# Fitting an antibody to cysteine dioxygenase

A tyrosine on a β-strand of cysteine dioxygenase from Lachnellula stands out at this site, because both chains of the starting antibody Fv converge on it. All structures and binding effects described here come from computation, and none has been measured.

Target sequence: MKSYTSDPAHWSRFAHIDPSKQYTRNLVYSVPGVFNLLLLVWNPGKESPVHDHADAHCLMKIMKGSLVESRFAIPSRPGEQGPLLQTARKEFGSDQVTYMADVLGLHAISNPHPTEHAMSLHLYTPPNAALRGCNVYDMRNGEVRHVRQDMYDSVGGRVGM

Starting design: VH: QVQLQQPGAELVKPGASVKLSCKASGYTSFVSTMNWVKQRPGQGLEWIGNILVTFGGANYNEKFKRKATLTVDTSSSTAYMQLSSLTSDDSAVYYCVRWVYLEPFKSYWGQGTLVTVSA VL: DIVMTQAAPSVSVTPGESVSISCRSSKSVLSEFGFSELYWFLQRPGQSPQLLIYRVSNRASGVPDRFSGSGSGTAFTLRISRVEAEDVGVYYCLQASVLPWTFGAGTKLELK

The predicted pose of the binder on its target:
Amino acid sequence: MKSYTSDPAHWSRFAHIDPSKQYTRNLVYSVPGVFNLLLLVWNPGKESPVHDHADAHCLMKIMKGSLVESRFAIPSRPGEQGPLLQTARKEFGSDQVTYMADVLGLHAISNPHPTEHAMSLHLYTPPNAALRGCNVYDMRNGEVRHVRQDMYDSVGGRVGM
Amino acid sequence: QVQLQQPGAELVKPGASVKLSCKASGYTSFVSTMNWVKQRPGQGLEWIGNILVTFGGANYNEKFKRKATLTVDTSSSTAYMQLSSLTSDDSAVYYCVRWVYLEPFKSYWGQGTLVTVSA
Amino acid sequence: DIVMTQAAPSVSVTPGESVSISCRSSKSVLSEFGFSELYWFLQRPGQSPQLLIYRVSNRASGVPDRFSGSGSGTAFTLRISRVEAEDVGVYYCLQASVLPWTFGAGTKLELK
């Protein structure tokens, strides 16, 4: 079903490209305490780390191009070491949607296209990662580090916020 | 384009509970909330809380967090508010209000349900 | 909680003339987007509220251009020019920047 969010013309003003990064995080709209809406622009061949969602729900919709989601189990034993267990891998094309939350595990997103950008729209609720950050995982050994998620490449279409 | 249908009235006894419905018709929206607003007779408006229609995540005004429970049934496009342990202070009109946040902002109001708590 | 104050509980205006309705917040309602999350609603007698103005100054769809909103910081104004009989009702401001969202107490517009 087409909706307001399916029309690329509605999103182009938020789509900031920065070739020095894996992807840009563009805050489209925020309702404090309720949700954050981000547009991510993925440079060709680039990827996110394997990460959790800080006890929040994440809905991801592909706006342009294709993205691959790889899912991983959260290490269930304290002190467990070794490679993360991949539990799924799926490619998503334009207008397809995927859902993630910590009860479902970890994921990483990649743009496998060698020359074209991809875009995805992300709804986070509640917006915990913006307040508390989230954890990223080393895929090879399962080591965890905490990262901030309160920095954006643009806010409401404006760079330098 | 969104229409919200609420029952017109509910008569309930003190101490009971009531579950108010709000059926949405029209378009579906990726980014919208269903809000609930209380208005006692001759008085102003009070925000009770909201629920994100896609996932059912609810936020409450602390004043109502022990009084109201918000849910959605996405298969029937119906939002619900349950009010518990009713007293005469709960006698009011209760509106459901759908907010659609992306340009242009839209606010759709139901006609309201009059809840009367009477012995 | 942010307190929204509408100092005038009512205003009277002669048809065809203009009126302003004030709303003040106890704290800033500015979002991280640089918008003030300030909204105006009209409740006509016997009706549900309807949106007039969103984010300080944007008219909702179908609202005549004789309605305008302005303000910044913590002080906001709804202006109604060429007042008509259909404008009679209670005007509420709302902040939606900080949970819980809070309404002003309302300002009733009456015709002289």
């Amino acid at each position: 079903m087409k909706s307001y969010t399916s029309d690329p013309a509605h999103w182009s003003r938020f789509a900031h490209i920065d070739p020095s990064k894996q992807y840009t995080r563009n805050l489209v709209y925020s309702v404090p305490g309720v949700f954050n809406l981000l547009l991510l622009v993925w440079n060709p061949g680039k990827e996110s780390p394997v990460h959790d969602h800080a006890d929040a729900h994440c809905l991801m919709k592909i706006m342009k191009g294709s993205l691959v989601e790889s899912r991983f189990a959260i290490p269930s034993r304290p002190g467990e070491q070794g490679p993360l267990l991949q539990t799924a891998r799926k490619e998503f094309g334009s207008d397809q949607v995927t859902y993630m939350a910590d009860v479902l595990g970890l994921h990483a997103i990649s743009n496998p296209h060698p020359t074209e950008h991809a875009m995805s729209l992300h709804l986070y609720t509640p917006p915990n990662a913006a307040l508390r950050g989230c954890n990223v995982y080393d895929m090879r050994n399962g080591e965890v580090r905490h990262v901030r998620q309160d920095m954006y490449d643009s806010v409401g279409g404006r760079v330098g916020m | 384009q969104v229409q919200l249908q609420q029952p017109g009235a509910e008569l309930v006894k003190p101490g009971a509970s009531v579950k108010l419905s709000c059926k949405a018709s029209g378009y579906t929206s990726f980014v919208s909330t269903m809000n609930w607003v209380k208005q006692r007779p001759g008085q102003g408006l009070e925000w009770i809380g909201n629920i994100l229609v896609t996932f059912g995540g609810a936020n409450y005004n602390e004043k109502f967090k022990r009084k109201a429970t918000l849910t959605v049934d996405t298969s029937s496009s119906t939002a619900y508010m349950q009010l518990s342990s009713l007293t005469s202070d709960d006698s009011a009109v209760y509106y459901c209000v759908r907010w659609v946040y992306l340009e242009p902002f839209k606010s759709y109001w139901g006609q309201g349900t009059l809840v009367t708590v009477s012995a | 909680d942010i307190v929204m104050t509408q100092a005038a509980p009512s205003v009277s205006v002669t048809p065809g003339e203009s009126v302003s309705i004030s709303c003040r917040s106890s704290k800033s309602v500015l979002s991280e987007f640089g918008f003030s999350e300030l909204y105006w609603f009209l409740q006509r007698p016997g009706q549900s509220p309807q949106l007039l103005i969103y984010r300080v100054s944007n008219r909702a769809s179908g609202v005549p251009d004789r309605f305008s909103g302005s303000g910044s910081g913590t002080a906001f104004t709804l202006r109604i020019s060429r007042v008509e009989a259909e404008d009679v009702g209670v005007y509420y401001c709302l902040q939606a920047s900080v949970l819980p969202w809070t309404f002003g107490a309302g300002t009733k517009l009456e015709l002289k």

H: and L: mark the antibody's heavy and light chains, and unprefixed residues belong to the target, where that tyrosine is Tyr29. Numbering is sequential along each chain. Each step mutates the incumbent, the best design so far.

## Tyr29 and the target's amino terminus

What does L:p.Phe33Thr do in CDR-L1? Predicted affinity is essentially unchanged, so the starting design stays. The phenyl ring covers Leu27 through Ser30 and Gly156, whereas threonine keeps Leu27 and Tyr29 and adds Val155. A ring seems dispensable here.

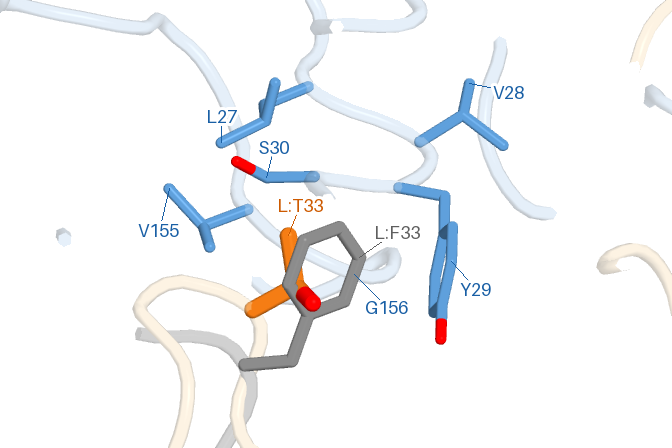
L:p.Phe33Thr near Leu27, Tyr29 and Val155, with the old side chain gray, the new one orange and target residues blue. Here and below, any dashes link polar atoms that lie close in one sampled model; only those that persist from model to model count as bonds in the text.

How does H:p.Tyr101His + L:p.Tyr39Val + L:p.Leu99Tyr fare? It is predicted to weaken binding and is dropped. In CDR-H3, histidine keeps Val31 but loses Tyr29 and Phe35. L:Val39 gives up a faint touch on Tyr29, while L:Tyr99 trades Val34 for packing and a backbone hydrogen bond at Pro32. Lost aromatic packing is a plausible cause, though no mutation is isolated.

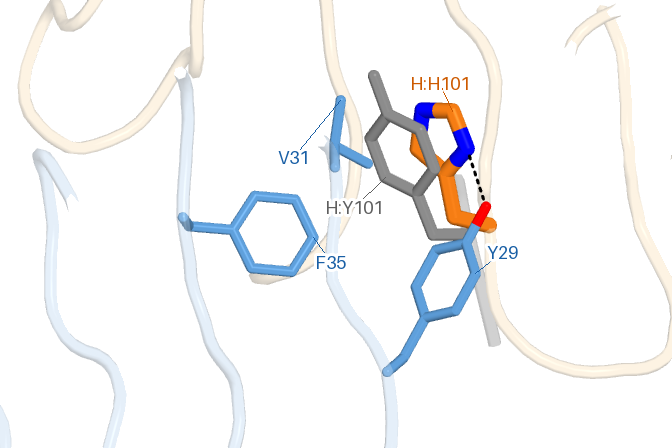
H:p.Tyr101His beside Tyr29, Val31 and Phe35.

What follows from H:p.Phe30Arg in CDR-H1? Predicted affinity rises, making this the incumbent. Phenylalanine lies against Thr5, Leu59, Leu121 and Leu123; arginine rests on Tyr4 instead. H:Ser29 now meets Ser3, and H:Val31 gains packing and a backbone hydrogen bond with Tyr4. This closer hold on the amino terminus may outweigh the lost hydrophobic contacts.

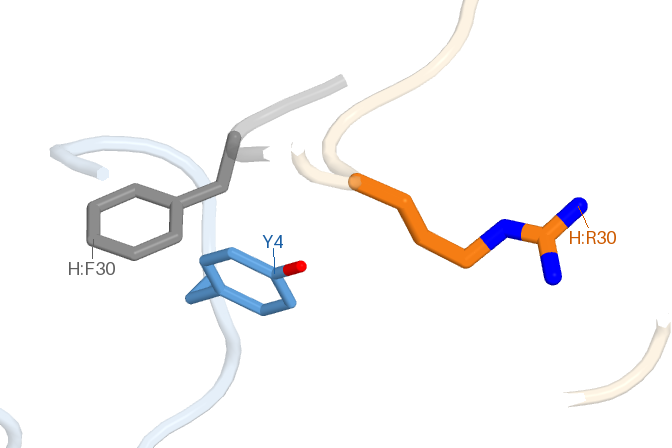
H:p.Phe30Arg at Tyr4, with the old binder laid onto the new pose.

What happens with H:p.Tyr101Ile? It is predicted to impair binding severely and is discarded. Tyrosine spans Tyr29, Val31 and Phe35, but with isoleucine no reliable pose emerges. Hydrophobicity alone apparently cannot replace a flat ring.

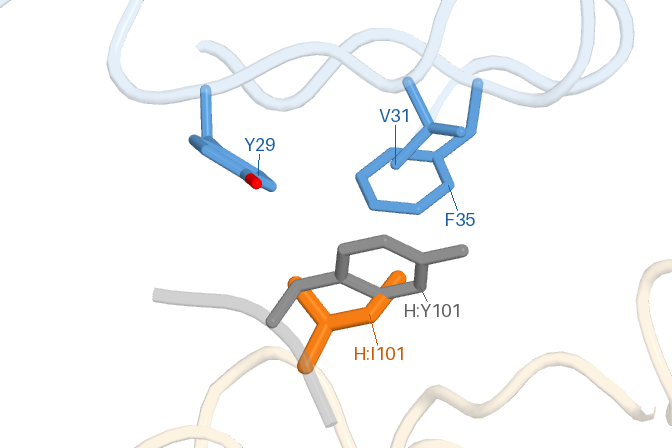
H:p.Tyr101Ile with Tyr29, Val31 and Phe35.

And L:p.Phe33Leu? Predicted binding holds about level, and the incumbent stands. Leucine retains Leu27, Tyr29 and Ser30, releases Val28, Val155 and Gly156, and hydrogen-bonds through its backbone to Arg158. The exchange appears roughly even.

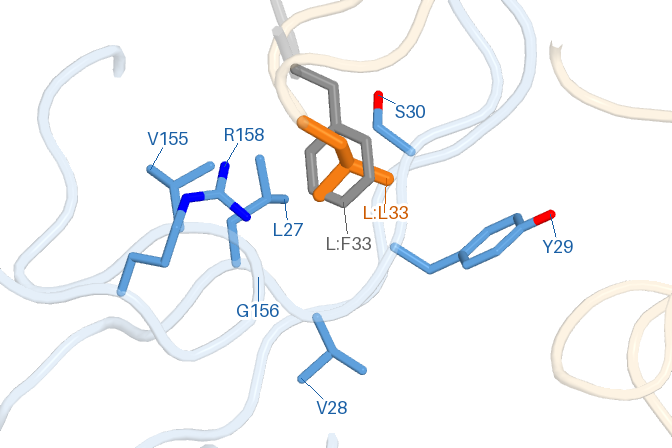
L:p.Phe33Leu among Leu27, Tyr29, Ser30 and Arg158.

## Leu59 and its surroundings

What is the effect of H:p.Thr54Val in CDR-H2? It is predicted to boost binding and becomes the incumbent. Threonine only grazes Met1, while valine packs against Leu59. Replacing a hydroxyl with a methyl probably suits this nonpolar neighbourhood, even though the H:Ser29 contact with Ser3 and the backbone bond to Tyr4 disappear.

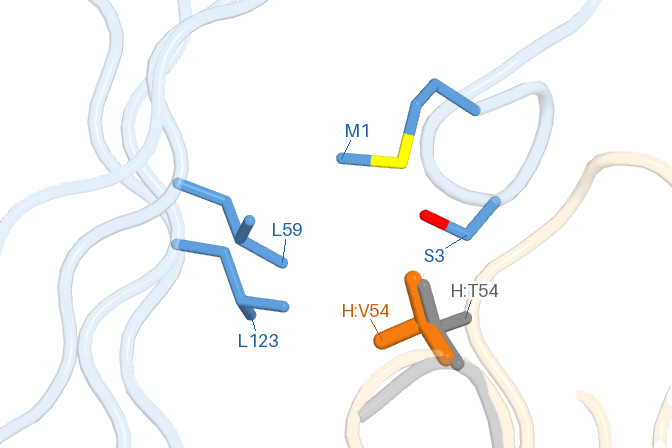
H:p.Thr54Val near Met1, Ser3, Leu59 and Leu123.

Where does H:p.Val31Ile + H:p.Phe55Leu + L:p.Ser97Gly lead? Predicted affinity falls, and the set is rejected. H:Ile31 adds Tyr4 and Leu37 to the existing Phe35 contact, and L:Gly97 skims Pro32 just as serine does. H:Leu55 keeps Tyr99 and Thr125 but loses His57. The missing ring may be the cost, although three mutations arrive together.

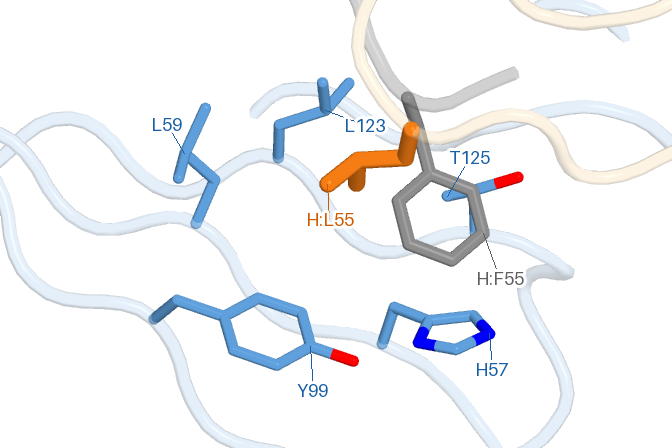
H:p.Phe55Leu facing His57, Tyr99 and Thr125.

Does H:p.Ser29Asn matter? It leaves predicted affinity much the same and is not kept. Serine brushes Ser3, Tyr4 and Thr5, and asparagine settles against Ser3. That small polar contact seems to add little.

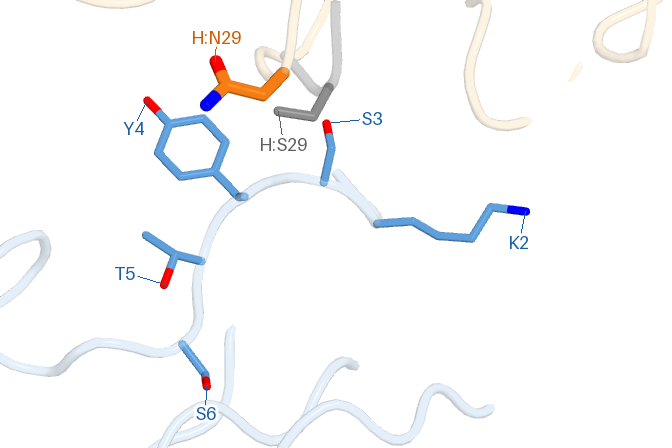
H:p.Ser29Asn alongside Ser3, Tyr4 and Thr5.

## Around Phe35 and Thr125

What comes of H:p.Leu52Met + H:p.Asn59Gly + L:p.Phe33Asp? The trio is predicted to diminish binding sharply and is set aside. In the incumbent, H:Leu52 covers Phe35 and Thr125, H:Asn59 lies loosely by Gly33 and Val34, and L:Phe33 covers the Leu27 strand. The variant cannot be placed with confidence, so blame is uncertain, but a carboxylate beside Leu27 and Tyr29 could be costly to bury.

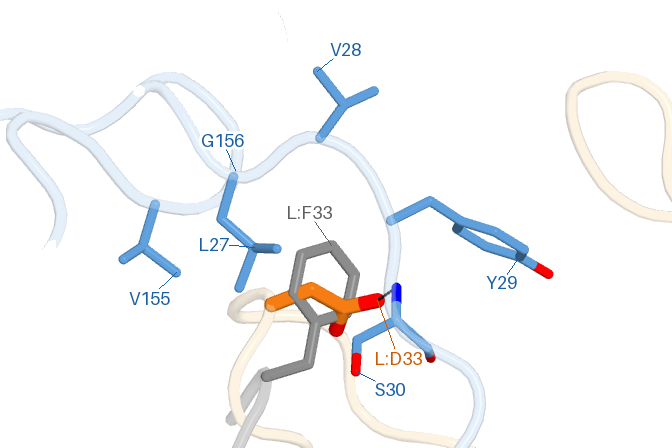
L:p.Phe33Asp with Leu27, Val28, Tyr29 and Ser30.

How about H:p.Val31Asn? Predicted affinity falls steeply, and valine stays. Asparagine packs on Tyr4 and hydrogen-bonds to it, but abandons Phe35, while H:Leu102 loses Leu37. A new hydrogen bond seems poor compensation for disturbing this hydrophobic cluster.

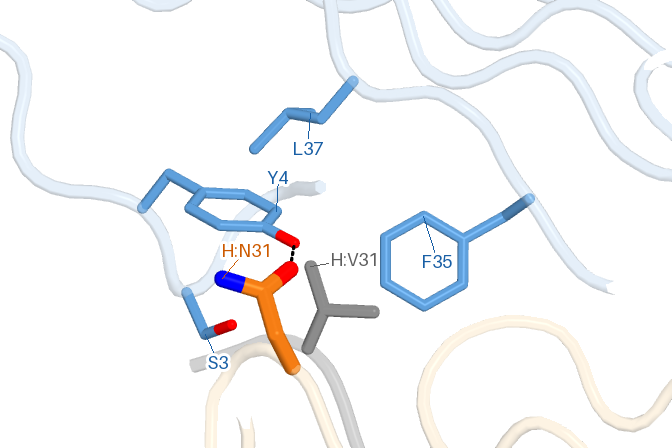
H:p.Val31Asn near Tyr4, Phe35 and Leu37.

What does H:p.Leu52Asn + L:p.Ser31Gly + L:p.Glu37Ile bring? It is predicted to weaken binding greatly and goes no further. No trustworthy pose remains to inspect. The two original light-chain residues have only glancing contacts around Pro32, so suspicion falls on the loss of H:Leu52 against Phe35 and Thr125. Both replacements of that leucine come with other mutations, however, so its role is unproven.

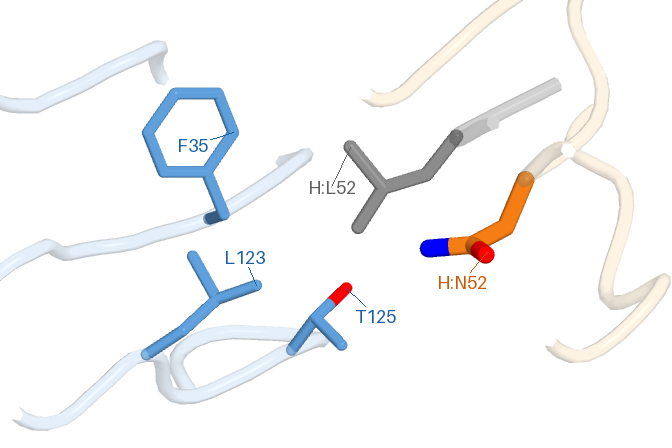
H:p.Leu52Asn by Phe35, Leu123 and Thr125, with the variant laid onto the earlier design's pose.

What results from H:p.Val54Lys + H:p.Phe105Tyr + L:p.Arg55Lys? The combination is predicted to impair binding, leaving the incumbent in place. H:Tyr105 turns a slight contact with Tyr29 into a hydrogen bond, but H:Lys54 lets go of Leu59. L:Lys55 loses arginine's packing on Tyr29 and its bond to the Ser30 backbone. The pose shifts, taking H:Leu52 off Phe35 and Thr125, and these losses together probably outweigh the gain.

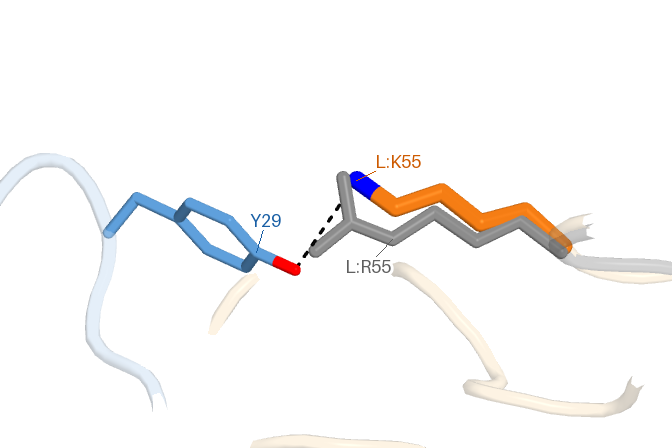
L:p.Arg55Lys at Tyr29, with the old binder laid onto the new pose.

How does the design respond to H:p.Phe55Asp? Predicted affinity falls a long way, so phenylalanine is retained. Its ring lies against His57, Tyr99 and Thr125, whereas aspartate meets only Pro126 in a different pose. A short, charged side chain seems unable to anchor this patch.

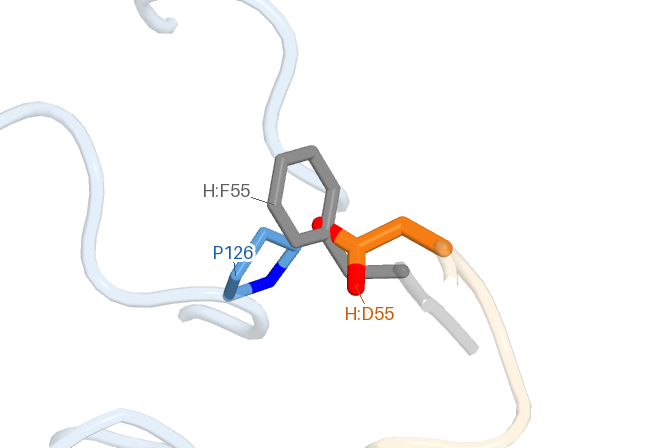
H:p.Phe55Asp at Pro126, with the old binder laid onto the new pose.

## The Leu27 strand and the aromatic patches

What about H:p.Val31Ile + L:p.Phe33Leu + L:p.Ser97Gly? Together they are predicted to strengthen binding, and they form the new incumbent. H:Ile31 reaches Leu37 as well as Phe35, L:Leu33 again trades some packing for the backbone bond to Arg158, and L:Gly97 still just skims Pro32. Nearby, L:Ser31 gains Pro32 and L:Glu32 hydrogen-bonds to Tyr152.

L:p.Phe33Leu is neutral alone, and the other two mutations also appear in the weaker design containing H:p.Phe55Leu. This adds to the suspicion of H:Leu55, but credit here belongs to the combination.

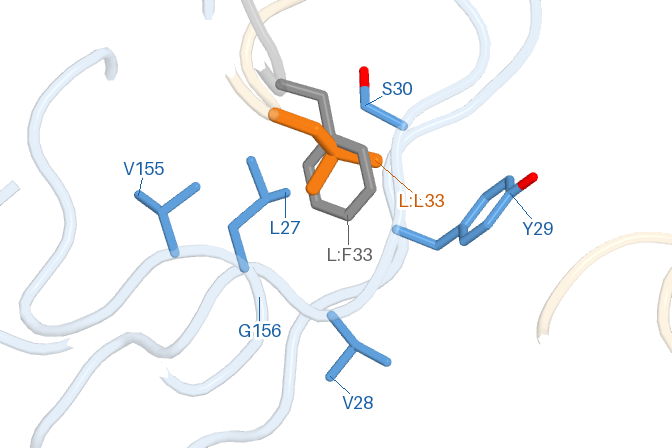
L:p.Phe33Leu with Leu27, Tyr29, Ser30 and Arg158.

What difference does H:p.Tyr101Phe make? It is predicted to diminish binding and is not adopted. Both rings pack against Tyr29, Val31 and Phe35, so the contacts do not explain the loss. The hydroxyl appears to matter, despite having no identified partner on the target.

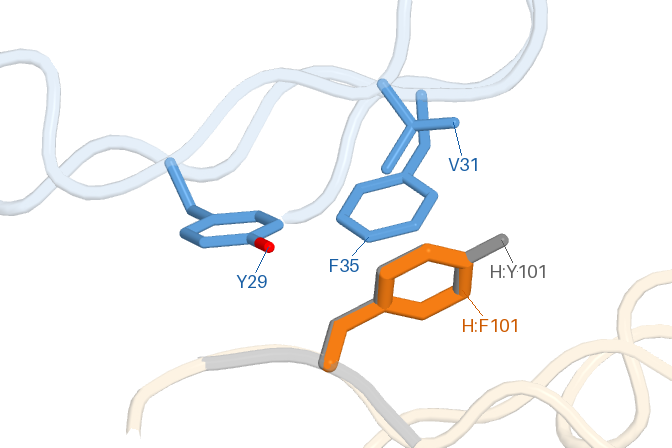
H:p.Tyr101Phe against Tyr29, Val31 and Phe35.

How does H:p.Phe55Tyr + H:p.Asn59Asp + H:p.Phe105Leu turn out? Predicted affinity falls drastically, and the incumbent remains. H:Tyr55 hydrogen-bonds to His57 and keeps Thr125 but loses Tyr99. H:Asp59 stays marginal beside Gly33 and Val34, as does H:Leu105 beside Tyr29, while L:Ser31 leaves Pro32. The added hydroxyl or charge may be responsible, but these modest contact changes hardly account for so large a drop.

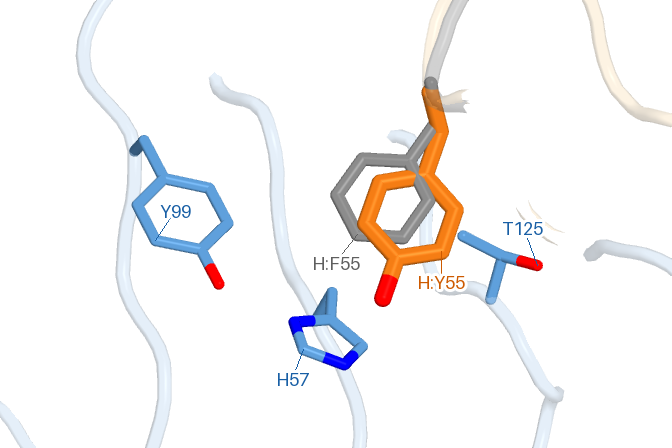
H:p.Phe55Tyr beside His57, Tyr99 and Thr125.

## What the site asks of a binder

The best design carries H:p.Phe30Arg + H:p.Val31Ile + H:p.Thr54Val + L:p.Phe33Leu + L:p.Ser97Gly. Its predicted affinity is far above that of the start, and its interface is modelled with confidence.

Final design: VH: QVQLQQPGAELVKPGASVKLSCKASGYTSRISTMNWVKQRPGQGLEWIGNILVVFGGANYNEKFKRKATLTVDTSSSTAYMQLSSLTSDDSAVYYCVRWVYLEPFKSYWGQGTLVTVSA VL: DIVMTQAAPSVSVTPGESVSISCRSSKSVLSELGFSELYWFLQRPGQSPQLLIYRVSNRASGVPDRFSGSGSGTAFTLRISRVEAEDVGVYYCLQAGVLPWTFGAGTKLELK

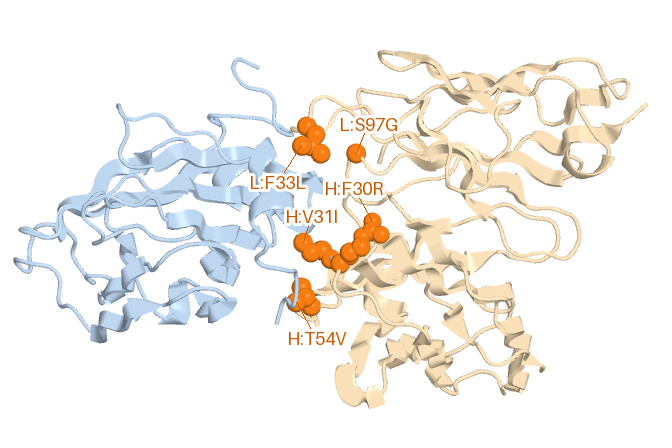
The whole final complex, with the target pale blue, the binder pale orange and side chains that differ from the start as orange spheres.

The predictions favor two aromatic anchors: H:Tyr101 across Tyr29, Val31 and Phe35, and H:Phe55 against His57, Tyr99 and Thr125. Between them they favor aliphatic packing, with H:Ile31 on Phe35 and Leu37 and, less certainly, H:Leu52 on Phe35 and Thr125.

Near the amino terminus, H:Val54 is preferred to threonine and ends up against Met1. H:Arg30 is preferred to phenylalanine, perhaps indirectly, since it has no steady contact in the final model. On the light chain, L:Arg55 hydrogen-bonds to Tyr29, and the site of L:Leu33 also tolerates phenylalanine or threonine.

The predictions argue against replacing either anchor, even conservatively, and against putting small polar or charged residues on the nonpolar patches. At this site, a hydrogen bond gained at the expense of hydrophobic packing is usually predicted to be a poor trade.